# Minibinder edits against a Sulfurovum porin opacity type domain

The target is the porin opacity type domain-containing protein from uncultured Sulfurovum sp., possibly one domain of it.

Target sequence: MHKIIISTLLLTSFTLAGPSYSFFGVQTSYLDYNHVSSPSLGLKYGVQQGMWRTTLNLDYAKSSNDTLTSFIIQADKGILQSAMKDSPFKPYVGFSLGMLQHDNSGTDKGYGIGLNTGVSYLLNDAIDLDLGYRYLSTSKMNNIKSLNSLNLSLHYFY

Starting binder: EKRKYKKLIWYDPNDPEVKELVEEYKKEYPEPGPGPDQLFDMALDAVLAGDEEAFIEVALKML

Structure prediction before any mutation:
């Protein structure tokens, strides 16, 4: 049986000519998983070239005796570029891949695959605000089947 | 006097004016290491294989 590497083929079609930019970010989130709602803080590092962006997210959420640590890599593709050409609001859709660790009375590790969408607000040459939503479906986790998050970030381009 | 969008990101890939701006930005923003598509391909392979060490290695390459 042939392996299907669908995202790999799509990602090669996303490559565009132009400068590549690195950024660092901070993220605050509202997470909903396994009937638990929790605020989250995170750090972001990403690389953007044209309408395509890849971001590493390192997130930590704590609620009572429940913690969730996430290492998520996401790829975003800009949408509606023609309509939003002169606007500071730049919408995108993307895919997320993650490794998750959930601790409550024991440790539960797994991975996730999901979708995300959002909008970046281009404040100036160095700073963007980003509001995003992610749905992550998990595998190999006993206590978490899915993860929803609303994410607010500030990105600094260097 | 300040331009609203000096970063050449989220642009229309079919816009001919974008090509003219690329030359100006290359002097100011030299291209860094691997591009976004390479990094995501590596991460996807790691998740599909369930390989946590490989996934972490991709994260380290982004730093």
């Amino acid at each position: 049986m042939h392996k299907i590497i669908i995202s790999t083929l799509l990602l090669t079609s996303f490559t565009l000519a132009g400068p590549s930019y690195s950024f660092f970010g901070v993220q605050t989130s509202y997470l909903d998983y396994n009937h638990v709602s929790s605020p989250s803080l995170g750090l972001k590092y990403g690389v953007q070239q044209g309408m395509w962006r890849t971001t590493l997210n390192l997130d930590y959420a704590k609620s009572s005796n429940d913690t969730l640590t996430s290492f998520i890599i996401q790829a975003d593709k800009g949408i509606l570029q023609s309509a939003m050409k002169d606007s500071p609001f730049k919408p995108y859709v993307g895919f997320s891949l993650g490794m998750l660790q959930h601790d409550n009375s024991g440790t539960d590790k797994g991975y996730g695959i999901g979708l995300n969408t959002g909008v970046s607000y281009l404040l100036n040459d160095a700073i963007d605000l980003d509001l995003g939503y992610r749905y992550l479906s998990t595998s190999k986790m006993n206590n978490i089947k899915s993860l929803n998050s609303l994410n607010l970030s500030l990105h600094y381009f260097y | 006097e300040k331009r609203k969008y000096k970063k050449l990101i989220w642009y229309d890939p079919n816009d001919p004016e974008v090509k003219e701006l690329v030359e100006e930005y290359k002097k100011e923003y030299p291209e860094p290491g691997p591009g976004p598509d390479q990094l995501f391909d590596m991460a996807l392979d790691a998740v599909l294989a369930g390989d946590e060490e490989a996934f972490i290695e991709v994260a380290l390459k982004m730093l």

All structures and binding effects described here are computed predictions, not laboratory measurements.

Step 1. The predicted effect of Y11D/P34K on target engagement is about neutral, so the starting design remains the current lead. Both edits add charge to binder loops, where Y11 rests against target G50 and P34 has no consistent partner. The variant cannot be placed reliably on the target, so contacts do not explain the tie.

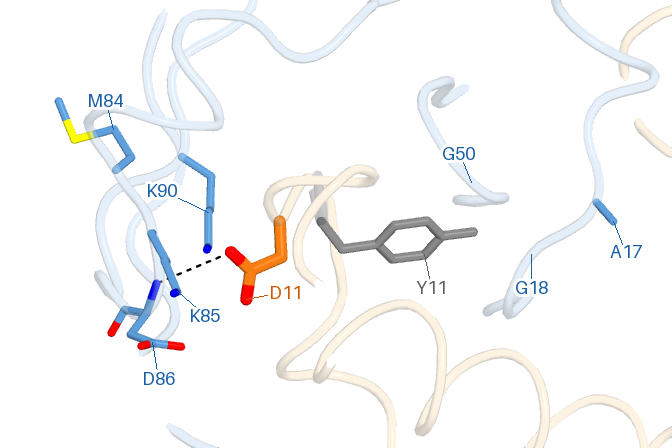
Y11D near target G50, K85 and K90, with the old side chain in gray, the new one in orange and target residues in blue. Only one of the repeated predictions is pictured each time, with dashes for its possible hydrogen bonds; some don't hold up in repeat predictions, and the text doesn't count them.

Step 2. With W10T/Y11S/D12S introduced, predicted affinity falls, and the edits are dropped. In this binder loop, W10 nestles among target Q48, M51, R53, G78, K90 and Y92, while Y11 meets target G50 and D12 meets target Q81. Losing the large indole is a plausible cost, but three residues shrink together and the variant's pose is uncertain.

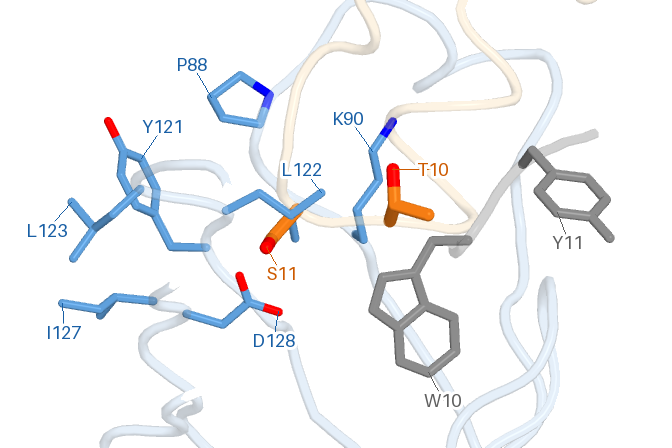
W10T and Y11S laid onto the earlier design's pose, with target P88, K90, Y121 and L122.

Step 3. Versus the current lead, the D37P/D41E variant is probably an equally good binder, and the lead stays. These binder helix 3 residues only graze the target, D37 at T54 and D41 at S7. That may leave little to lose, though no dependable pose shows what the replacements do.

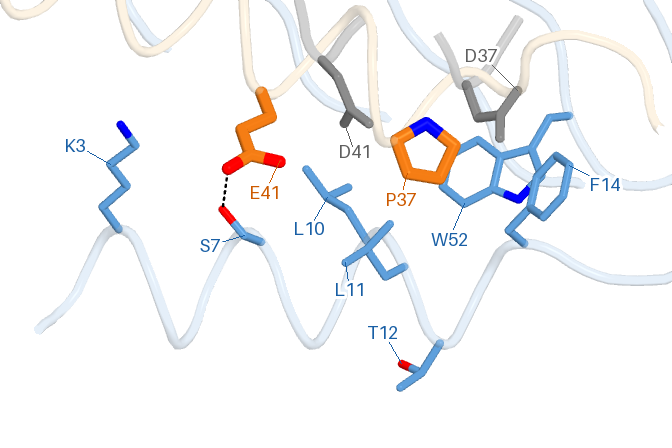
D37P and D41E with target K3, S7, L10, L11 and W52.

Step 4. Y11S/E17Y reduces predicted target engagement and is not kept. The binder loses the loop ring lying against target G50 and gains a ring in helix 2, where E17 has no regular contact. The model does not settle on a pose, and the cost cannot be assigned to either edit.

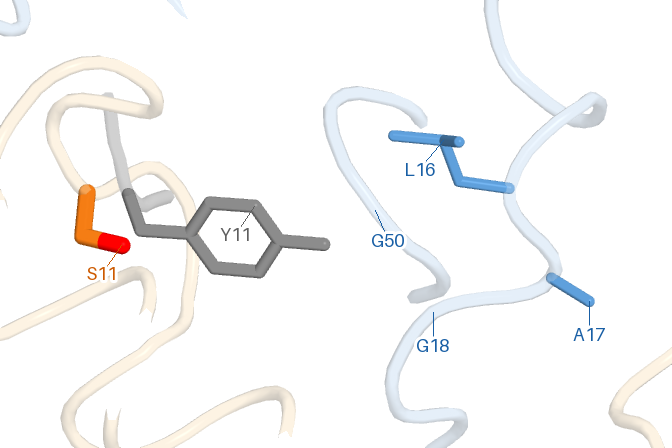
Y11S with target L16, A17, G18 and G50.

Step 5. With W10Y/P36S/M62L introduced, modelled affinity drops, and the lead is unchanged. All three binder positions are well engaged: W10 in its site around target M51 and Y92, P36 in helix 3 against target V47, Q49 and W52 through T54, and M62 in helix 4 against target T54 through L56. A smaller ring, a polar serine or a branched leucine could each spoil the fit, and the uncertain pose does not separate them.

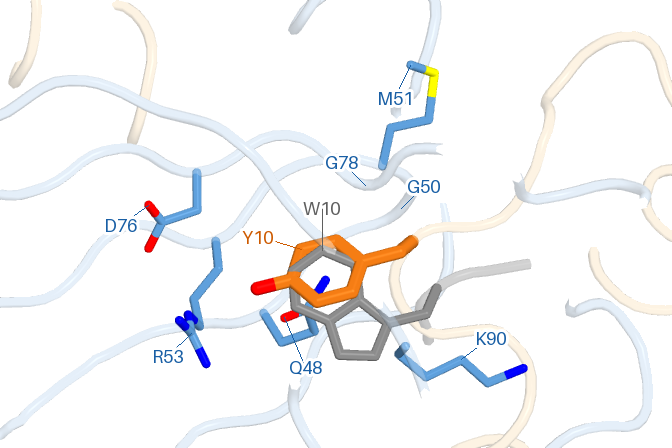
W10Y with target Q48, G50, M51, R53 and K90.

Step 6. The D12E variant is expected to bind about as well as the current lead and is not adopted. The longer loop side chain keeps its contact with target Q81, reaches target K85 and hydrogen bonds to target S82. Binder Y11 also picks up target M51, while binder F40 loses target F95. The gains may be offset, or these probably exposed polar contacts may be worth little.

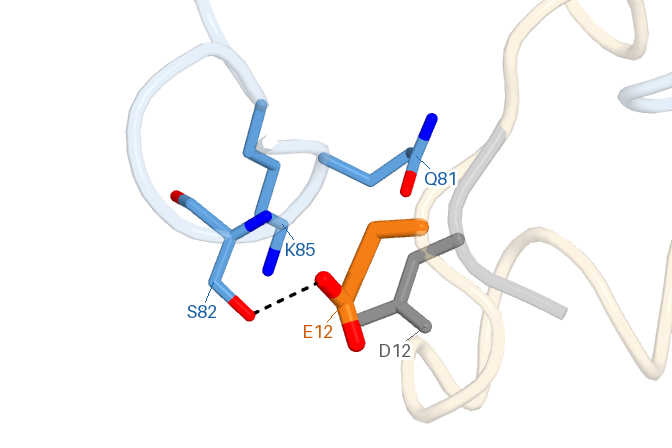
D12E with target Q81, S82 and K85.

Step 7. The computed effect of L44D on target engagement is a reduction, so the leucine stays. From binder helix 3, L44 lies against target L97. The aspartate has no reliable pose, but a carboxylate likely suits that nonpolar neighbor poorly, since it would shed water without gaining a charged partner.

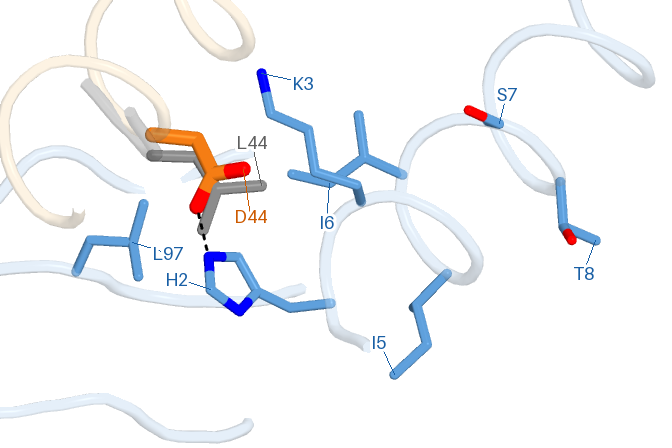
L44D with target L97 and the N-terminal residues K3, I6 and S7.

Step 8. With Y5L/F40E/V58W introduced, predicted affinity declines, and none is retained. Binder Y5 in helix 1 has no stable contact, F40 in helix 3 covers target I73, Q74, A75, F95 and L97, and V58 in helix 4 touches target I73. Putting charge on this largely hydrophobic patch or crowding it with tryptophan could each hurt, but the variant's placement is too uncertain to tell.

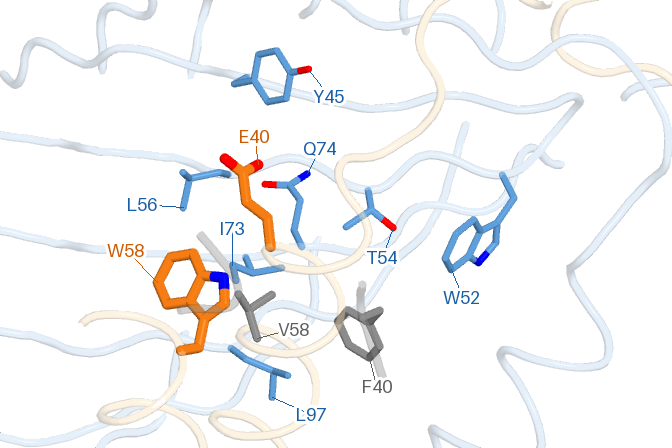
F40E and V58W laid onto the earlier design's pose, with target T54, L56, I73 and L97.

Step 9. Versus the current lead, V47F/I56F is probably the stronger binder, and it becomes the new lead. Binder F47 in helix 3 meets target L97 and Y111, as the valine did, but with a broader side chain. In helix 4, binder F56 reaches target F71 and M99, where the isoleucine had no lasting contact. Binder E52 also gains a hydrogen bond to target Y111, and binder M62 touches target G46. Fuller coverage of these nonpolar strand residues is the likely benefit, though the two edits are not separated here.

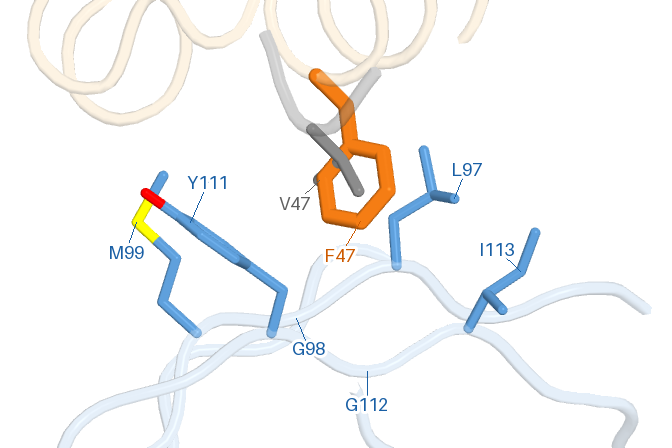
V47F with target L97, G98, M99, Y111 and I113.

Step 10. K6L improves predicted target engagement and is carried forward. In binder helix 1, the lysine forms a salt bridge with target D128 and a hydrogen bond to the target N124 backbone. Leucine gives up both, keeps the backbone hydrogen bond to target Y21 and the contacts with D125 and F157, and now sits against target Y21, L122 and A126. Binder W10 also gains a hydrogen bond to target S120. Burying a nonpolar side chain here appears to be worth more than the charge pair.

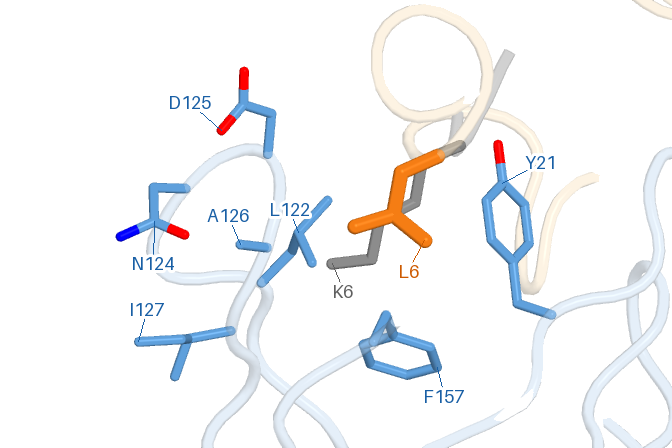
K6L with target Y21, L122, D125, A126 and F157.

Step 11. With F47L introduced, predicted affinity falls sharply, so the phenylalanine stays. In the current lead, this binder helix 3 ring spans target L97, G98, Y111 and I113. The leucine variant has no trustworthy pose. Because leucine is also hydrophobic, this single edit suggests that the site needs the size and flat shape of the ring, which can lie close over a glycine.

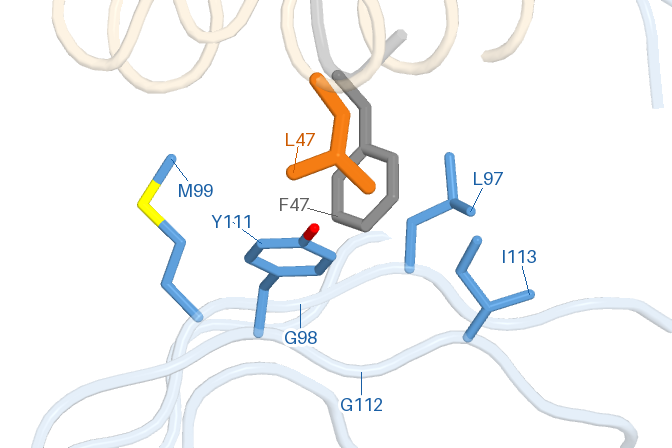
F47L with target L97, G98, Y111 and I113.

Step 12. The I9Q/Y11E/K26N variant is predicted to be the stronger binder and takes over as the current lead. In the binder loop, Q9 keeps the isoleucine's contacts with target Y21 and Q48, loses F157, and hydrogen bonds to the target backbone at Q48 and G50. Binder E11 forms a salt bridge with target K90, whereas the tyrosine only brushed target M51 and Q81. In helix 2, binder N26 just reaches target A17, where the lysine had no regular partner. The new polar pairings may explain the gain, although binder D12 loses a hydrogen bond to target S82 and no edit is tested alone.

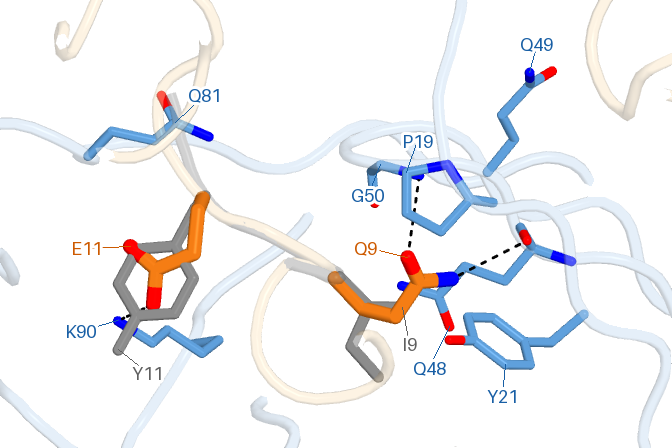
I9Q and Y11E with target Y21, Q48, G50 and K90.

Step 13. L6F leaves computed target engagement comparable to the current lead, which keeps its leucine. The binder's new ring occupies much the same site beside target Y21, D125, A126 and F157, trading L122 for N124. Elsewhere binder R3 and E11 gain hydrogen bonds, while binder W10 loses its bond to target S120 and binder F47 and F55 lose target G98. The site seems to accept either nonpolar side chain without rewarding extra bulk.

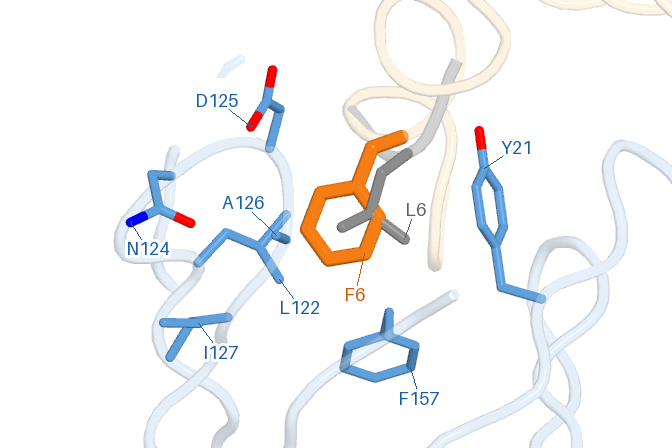
L6F with target Y21, L122, N124, A126 and F157.

Step 14. With V22I/F47V introduced, modelled affinity drops steeply, and both edits are discarded. Binder I22 in helix 2 touches target G18 just as the valine did. Binder V47, however, only skims target I73 and L97 in place of the ring's broad contact. Along the same helix, binder P36 loses its packing against target T54 and binder F40 loses target Q74 and L97. Together with step 11, this points to the missing ring as the likely cause.

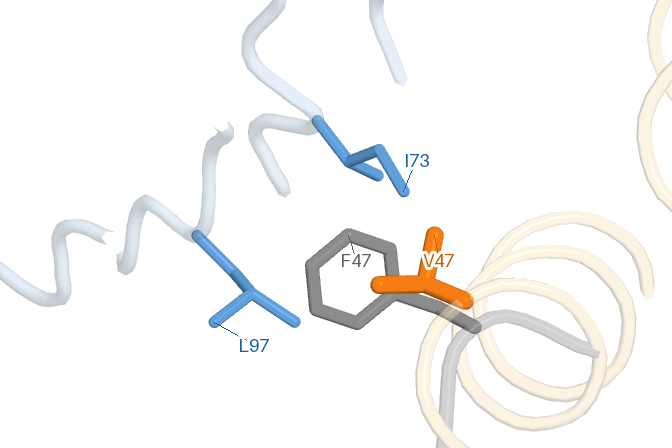
F47V with target I73 and L97, showing the old binder laid onto the new pose.

Step 15. Versus the current lead, F40S is probably a much weaker binder and is not kept. Binder F40 lies across target Q74, A75 and L97 in the lead. The variant cannot be positioned with confidence, but a small polar serine would presumably leave this patch uncovered and deprive helix 3 of an anchor.

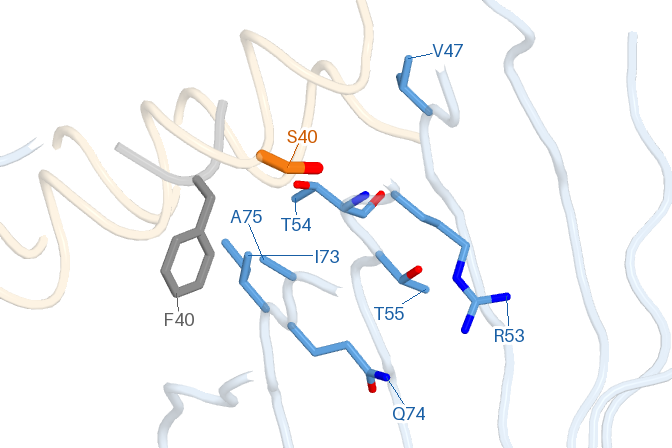
F40S laid onto the earlier design's pose, with target T54, I73, Q74 and A75.

Step 16. R3G/D37K raises predicted target engagement, and the variant becomes the current lead. In binder helix 1, glycine gives up the arginine's hydrogen bonds to target Y156 and the F157 backbone and only grazes target Y21 and D125. In helix 3, binder K37 rests against target W52, whereas the aspartate hardly reached target T54. Binder Q9 gains a hydrogen bond to target D128, and binder W10 adds contact with target D76 and a backbone hydrogen bond to target Q81. Lysine suits an aromatic neighbor, and removing the arginine may let the nearby loop settle, but neither contribution is isolated.

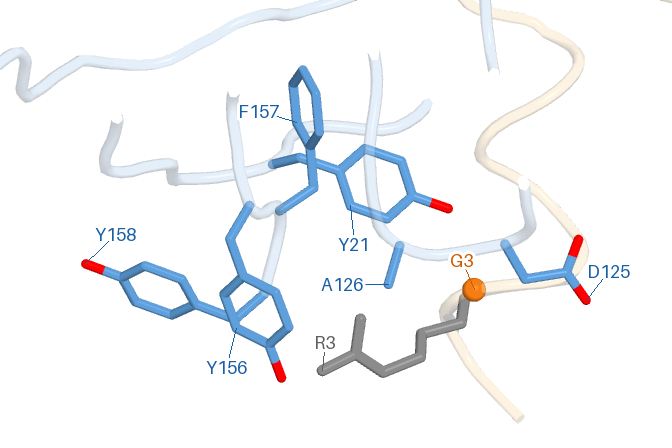
R3G with target Y21, D125, Y156 and F157.

Step 17. With F40P introduced, predicted affinity falls a long way, and the lead is unchanged. The binder's ring covers target I73, Q74, A75 and L97, while proline makes only glancing contact with target W52 and T54. Binder P36 loses target R53, and binder Q9 and Y25 lose hydrogen bonds to target D128 and S20. Proline may distort helix 3, but the similar result with serine suggests that removing the ring is costly in itself.

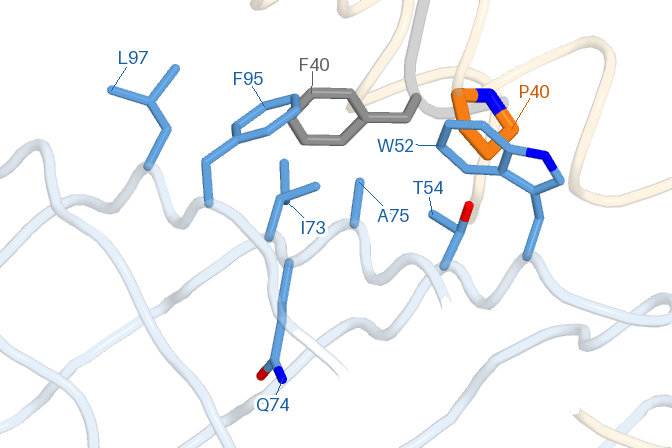
F40P with target W52, T54, I73, A75 and L97.

Step 18. The N26P/F40L/L44I variant is expected to bind far more weakly than the current lead and is set aside. Binder L40 meets target A75 and F95 but loses I73, Q74 and L97, and binder I44 only brushes the target L97 that leucine lay against. Binder P26 gives up the asparagine's faint contacts with target L16 through G18 and may disturb helix 2. Binder K2, Y5 and Q9 also lose interactions. The result fits a need for the ring at position 40, though any of the three edits could contribute.

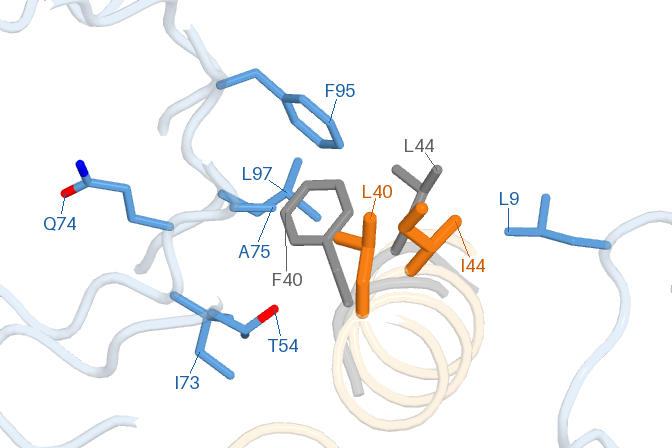
F40L and L44I with target I73, Q74, A75, F95 and L97.

The best design overall comes from step 16 and carries R3G/K6L/I9Q/Y11E/K26N/D37K/V47F/I56F. It is predicted to bind far better than the starting design, with a confidently modelled interface.

Final binder: EKGKYLKLQWEDPNDPEVKELVEEYNKEYPEPGPGPKQLFDMALDAFLAGDEEAFFEVALKML

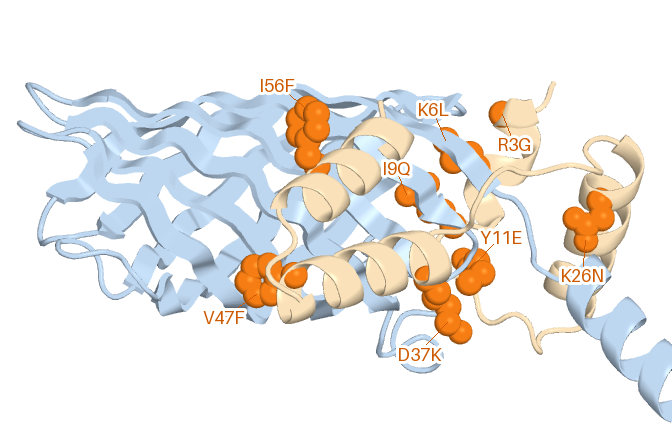
The whole final complex, with the target in pale blue, the binder in pale orange and side chains that differ from the start as orange spheres.

The predictions favor broad hydrophobic coverage of the target strands carrying F71, I73, L97, M99, Y111 and I113. Binder F40 and F47 are the best-supported anchors, with L44 also needing to stay nonpolar. Binder F55, F56 and M62 extend this surface and P36 and K37 sit beside target W52, although their individual contributions are untested.

At the other end of the interface, the predictions favor leucine or phenylalanine over lysine at binder position 6, facing target Y21, A126 and F157. Binder W10 is extensively engaged around target M51, R53 and Y92, and both variants that replace it fare worse, though each carries other edits. The neighboring loop accommodates polar residues with matching partners, such as binder Q9 with target Q48 and D128, and binder E11 with target K90.

The predictions argue against smaller side chains at binder positions 40 and 47, even hydrophobic ones, against proline at 40, and against a negative charge at 44. Extra contacts do not guarantee a predicted gain: D12E adds hydrogen bonds for no clear benefit, while K6L improves the design despite giving up a salt bridge.